User: The target is a DUF86 domain-containing protein from Alphaproteobacteria: MPPSMEDRPLDILRSTSRVLSLVERRSFDEFSQDEVRGMAAERYLERVCEAARKLPDELKQEATDIDWRKMTDFANRLRHAYHAIDVEIVWDIIHHHVPPLRSFAERRIGAANS
The starting design is a 68-residue minibinder: GYDLFDGGDPEENLAMAKSMLSFFEEMLDYYEKELEKEKSKKERKRAIRRINLYKKLVEYFSKKVAEL

A model of the two together, with the target as the first chain:
Amino acid sequence: MPPSMEDRPLDILRSTSRVLSLVERRSFDEFSQDEVRGMAAERYLERVCEAARKLPDELKQEATDIDWRKMTDFANRLRHAYHAIDVEIVWDIIHHHVPPLRSFAERRIGAANS
Amino acid sequence: GYDLFDGGDPEENLAMAKSMLSFFEEMLDYYEKELEKEKSKKERKRAIRRINLYKKLVEYFSKKVAEL
């Protein structure tokens, strides 16, 4: 059974919000020194990417401010579970690619409730 | 507190904690096997640090699964 279109934006909102909380009010140096938080962030990012991958193409086309190729490329790197991922790449994804995705999810959920 | 699970839906938190636990258990097993093959002293030290990190993650999420 495919999931409903409304379930995917909620999954994205929840997972992006969790990832953003991991970097909240932290500098790059503070984040990079906390290896446990970094590995948890990588795992939460896997959940974000999976939720985004499951979005119907129609919804992805509405989100022109999201770099879907970047998200797909990053997801592929994460699927190689044995790869070391540069903490700078993790930080960049969280700060530059996660917020637009979260905003998209907020807009979709807000539109459905209005 | 629960820095990673503060707030949110309890059912979703439990599912996420179980998923995280399963993932980090798999990573721990993988890196322990890679350590057995590694001969470089420098690389063995790096591997041991990584294994200890995954042990902390397994411990953390094991507790969360039990609590949630």
What is the site like?

Model: The target's helices supply R14, R18, S21, L22, E35, V36, R37, M39, A40, R43, Y44, E46 and R47, and its loops add D34, Y82, H83 and A84. All structures and binding outcomes here are computed, and none has been measured. The starting design has no reliable pose on the target. Each variant is compared with the reference, the best design so far.

User: Is M16S/L57F, with one swap in each binder helix, likely to make it stickier? Neither old residue has dependable contacts.

Model: No, likely less sticky. The pose remains uncertain, and the two swaps cannot be judged separately.

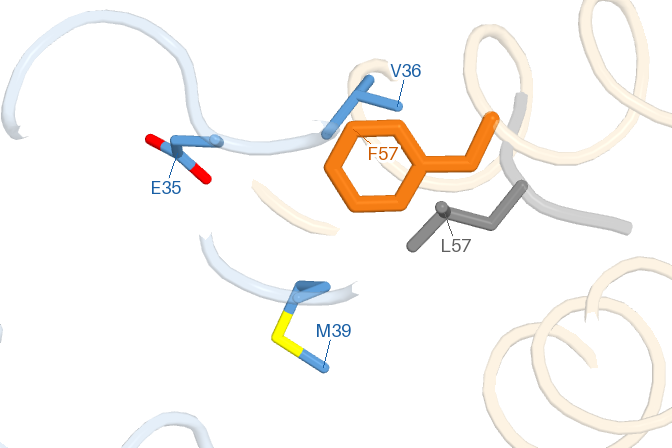
L57F near target E35, V36 and M39, with the old side chain gray, the new one orange and target residues blue. The close-ups each come from a single predicted structure, whose polar contacts are dashed; the description keeps to bonds found in a majority of the models.

User: Y30 sits in the first helix, with no known partner. Y30F would impair recognition of the target. True?

Model: Not true; predicted recognition stays about steady. F30 rests against target Y82, which suggests a ring can fit there without the hydroxyl. The swap is not kept.

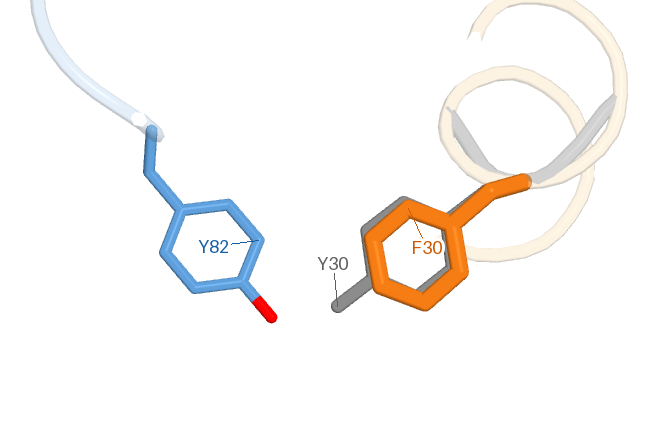
Y30F near target Y82, with the old binder overlaid on the new pose.

User: Tell me what D3M/E26D does to affinity. D3 is in the opening loop and E26 in the first helix, both without defined contacts.

Model: It lowers predicted affinity. The pair removes one negative charge and shortens another acidic side chain, but no trustworthy pose shows which matters.

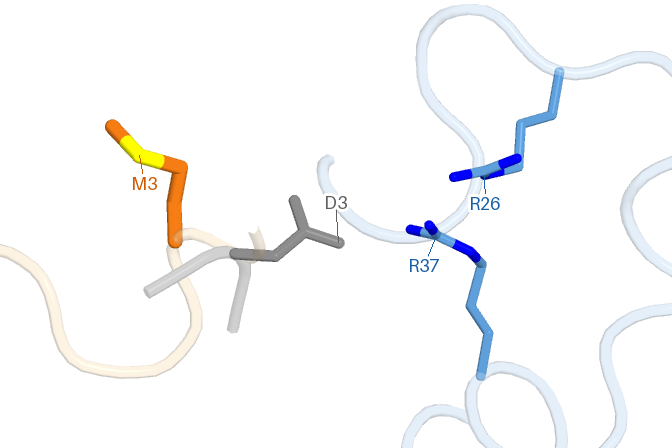
D3M near target R26 and R37.

User: Is E12R/M27L a gain or a loss for binding? Both are first-helix positions with no established partners.

Model: Seemingly a loss, as modelled, and the pose stays unresolved. Turning an acid into an arginine may suit this arginine-rich site poorly, though M27L could also be responsible.

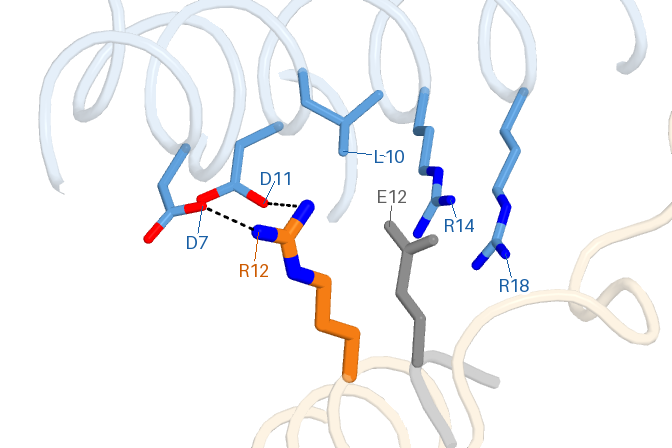
E12R near target D7, L10, D11, R14 and R18.

User: Is F24K/L53P likely to make the binder stickier? It replaces a hydrophobic residue in each helix, neither reliably placed on the target.

Model: No, likely less sticky, and still without a convincing pose. Proline tends to disrupt helices, and lysine puts a charge where a ring was, so either could hurt.

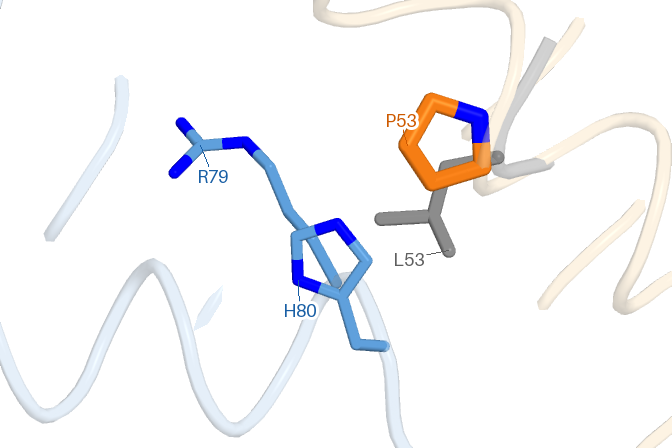
L53P near target R79 and H80, with the old binder overlaid on the new pose.

User: L53 and K56, in the second helix, have no defined contacts. L53R/K56W would impair recognition. True?

Model: Not true; computed recognition barely moves. W56 lies against target V36 and M39. R53 hydrogen-bonds to the backbone of target A81 but sits close to the like charge of target R43. Repulsion may offset the favorable contacts, and the reference stays.

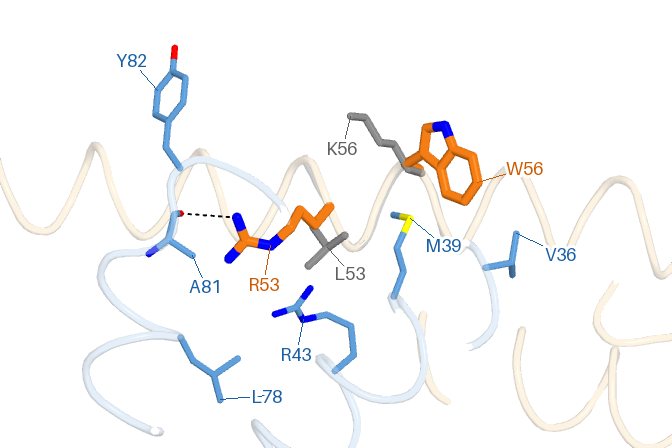
L53R/K56W near target V36, M39, R43, L78, A81 and Y82, with the old binder overlaid on the new pose.

User: Tell me what S19R does to affinity. This first-helix serine has no established partner.

Model: It lowers it, by prediction. A long, positive side chain may be unwelcome among the target's arginines, but the pose is too uncertain to confirm that.

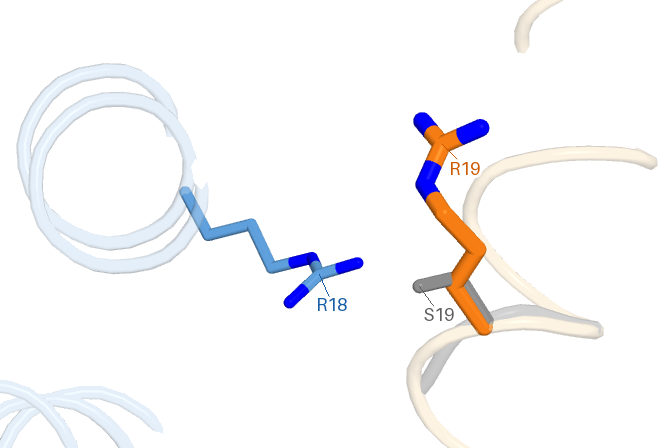
S19R near target R18, with the old binder overlaid on the new pose.

User: Is M16Y/L53V a gain or a loss? The old residues, one per helix, have no dependable contacts.

Model: A predicted loss, with no clear pose. Tyrosine is bulkier than methionine and valine favors helices less than leucine, but this pair cannot separate those effects.

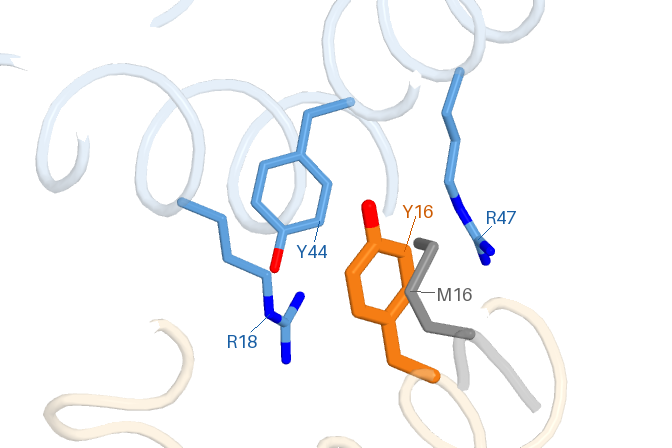
M16Y near target R18, Y44 and R47.

User: Is F24R likely to make the binder stickier? The first-helix F24 still has no known partner.

Model: No, likely less sticky, with the placement again unresolved. Both variants with a positive charge here fare worse, hinting that the position prefers a hydrophobic side chain.

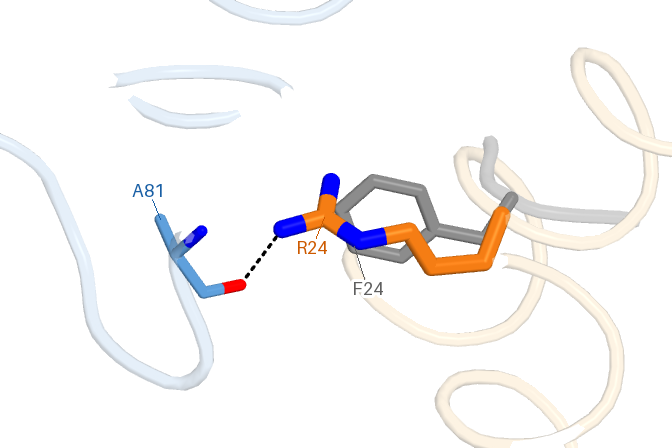
F24R near target A81, with the old binder overlaid on the new pose.

User: M16 likewise has no firm contacts. M16Y alone would impair recognition. True?

Model: True, predicted recognition is impaired, even without L53V. No reliable pose explains it, though methionine's flexible chain may fit where a rigid ring cannot.

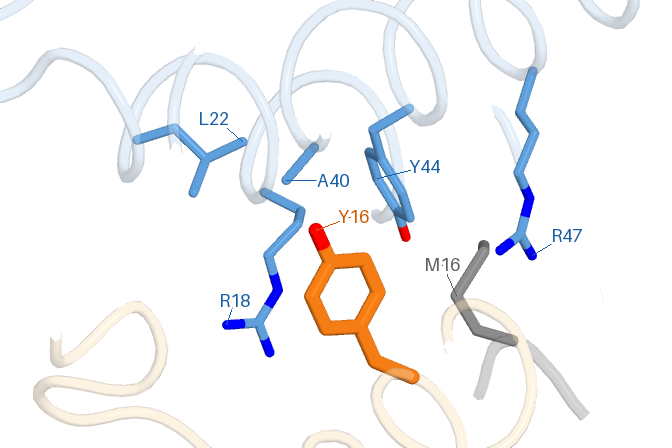
M16Y near target R18, L22, A40, Y44 and R47.

User: Tell me what L4W/N13E does to affinity. L4 in the loop and N13 in the first helix have no defined partners.

Model: It leaves predicted affinity roughly unchanged. The larger side chain and added acid do not settle the pose, and the starting design remains the reference.

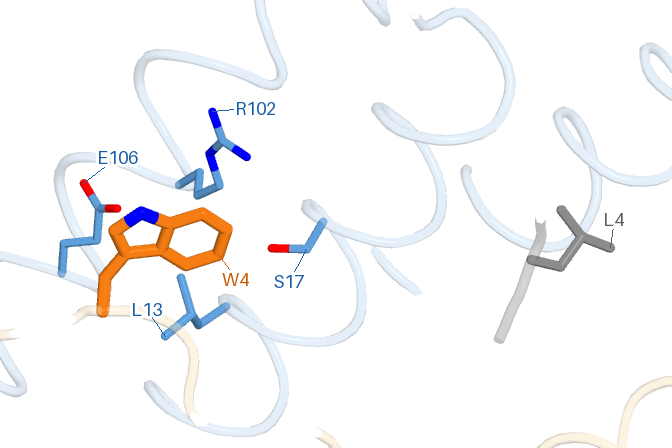
L4W near target L13, S17, R102 and E106, with the old binder overlaid on the new pose.

User: Is E34A/R46F a gain or a loss? It removes a charge from each helix, at positions without established contacts.

Model: Seemingly a gain, as modelled, and it becomes the reference. F46 settles against target A84, while A34 makes no lasting contact with the target. The ring may anchor the binder at that loop, and alanine may steady its helix, but neither swap is tested alone.

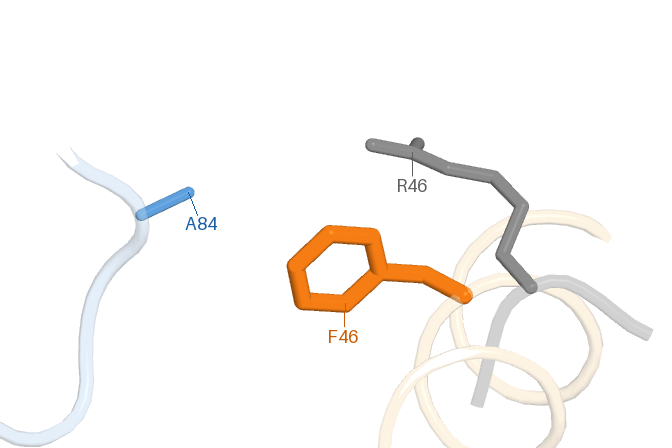
R46F near target A84.

User: In this reference, R50 in the second helix just grazes target A84. Is R50K likely to make the binder stickier?

Model: No, likely less sticky. K50 keeps the charge and brushes target H83 and A84. Such faint contacts do not explain the loss, and R50 stays.

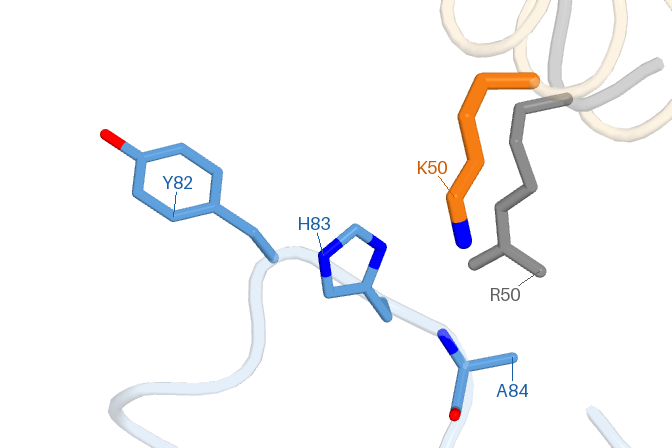
R50K near target Y82, H83 and A84.

User: F5, in the binder's loop, only skims target R18 and Y44. F5M would impair recognition. True?

Model: Not true; recognition is predicted to improve, and F5M joins the reference. M5 skims the same residues, but contacts change elsewhere. Binder L4 now meets target L22 and makes a backbone hydrogen bond to target Y44. Binder S19 hydrogen-bonds to target R47, while binder F24 leaves target M39. The more flexible side chain may let its neighbors seat better.

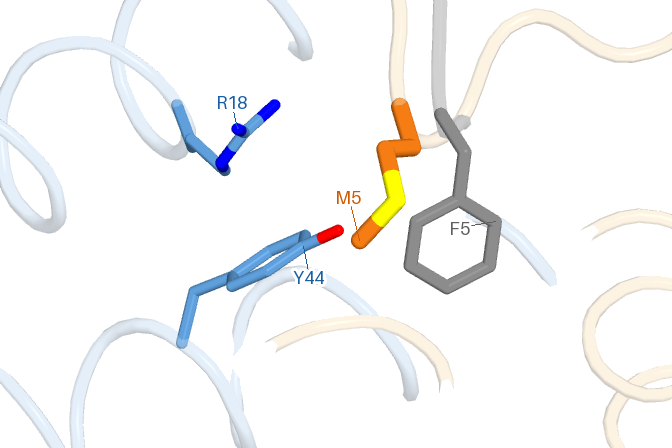
F5M near target R18 and Y44.

User: Tell me what L4F/F46I does to affinity. Binder L4 sits against target L22, R37 and A40, with its backbone bond to Y44. Binder F46 now rests on target Y82 and H83.

Model: It lowers the expected affinity. F4 keeps the leucine's contacts and adds target V36, but I46 has no consistent target contact. Losing the ring against Y82 and H83 is the likelier cause, although the swaps are not separated. Neither is kept.

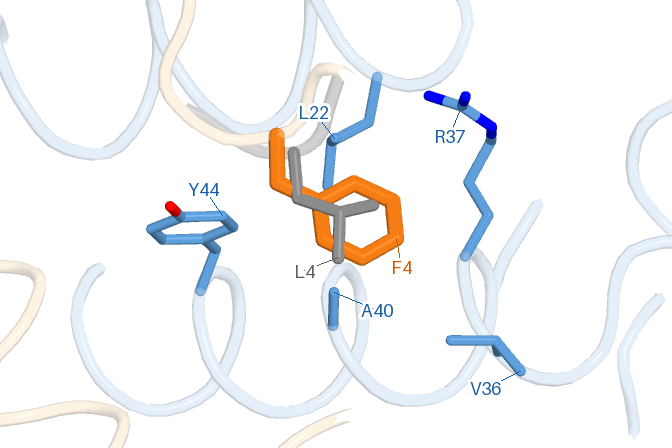
L4F near target L22, V36, R37, A40 and Y44.

User: In the first helix, M20 lies against target A40, R43 and Y44, and F24 against target R43. Is M20I/F24L a gain or a loss?

Model: A large predicted loss, and the binder shifts. I20 touches target M39 and R43, and L24 touches M39. Binder L4 gains target V36, F23 gains target M39, and K56 forms a salt bridge with target E35. However, three links from the binder disappear: L4 to target Y44, E12 to target R14 and S19 to target R47. The long methionine and flat ring may together hold the helix in register, which these branched replacements apparently cannot do.

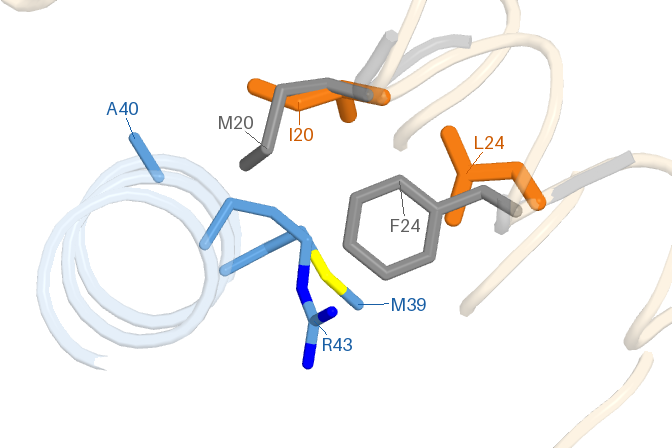
M20I/F24L near target M39, A40 and R43, with the old binder overlaid on the new pose.

User: In the binder's loop, Y2 leans on target V36 and G7 hardly reaches target R18. Is Y2R/G7V likely to make it stickier?

Model: Yes, likely stickier, and both swaps are kept. R2 lies against target D34 and forms a salt bridge with it, while V7 presses on target R18. Binder Y31 also gains packing against target Y82. Pairing opposite charges and giving the glycine position a side chain could both help, so the credit belongs to the pair.

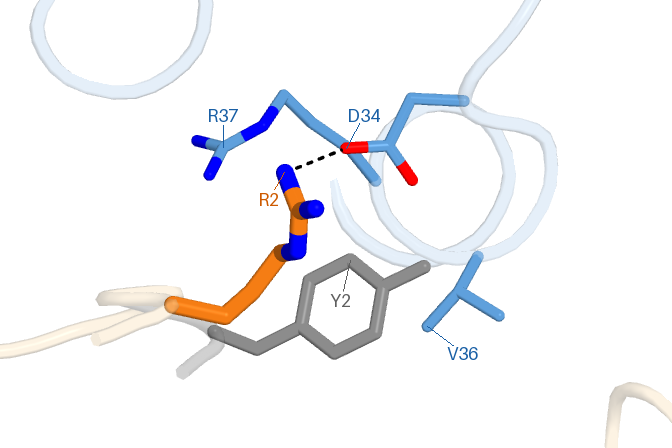
Y2R near target D34, V36 and R37.

User: Which design is best overall?

Model: The one carrying Y2R/F5M/G7V/E34A/R46F. It is predicted to bind far better than the starting design, with a confidently modelled interface.

Its sequence is: GRDLMDVGDPEENLAMAKSMLSFFEEMLDYYEKALEKEKSKKERKFAIRRINLYKKLVEYFSKKVAEL

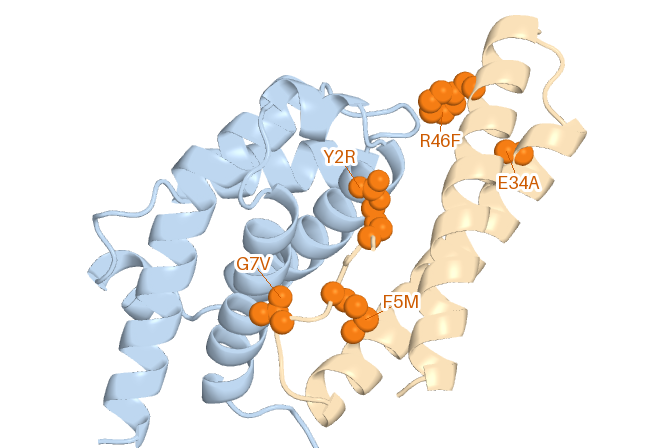
The whole final complex, with the target pale blue, the binder pale orange and side chains that differ from the start as orange spheres.

User: What does this target want from a binder?

Model: The predictions favor a hydrophobic center edged by matched polar groups. On the binder's first helix, flexible M16 lies along target R18, Y44 and R47, M20 covers A40, R43 and Y44, and the rings of F23 and F24 rest on R43. On the second helix, binder R50, L53, Y54, K56 and L57 spread over target E35, V36 and M39.

At the target's loop, they favor aromatic side chains: binder Y30, Y31 and F46 gather around Y82, with F46 also reaching H83. In the binder's own loop, they favor hydrophobic L4 against target L22, R37 and A40, methionine over phenylalanine at position 5, and a small hydrophobic residue, V7, against target R18.

Charges sit opposite their complements, with binder R2 at target D34, binder E12 at target R14 and binder R49 at target E35. Binder N13, S19 and E43 hydrogen-bond to target R18, R47 and H83, respectively, and the backbones of binder D3 and L4 bond to target R37 and Y44.

The predictions disfavor arginine at binder positions 19 and 24, tyrosine at 16 and lysine at 50. On evidence from paired swaps, they also argue against losing the ring at 46, putting proline in the second helix and, most strongly, replacing M20 and F24 together with branched side chains.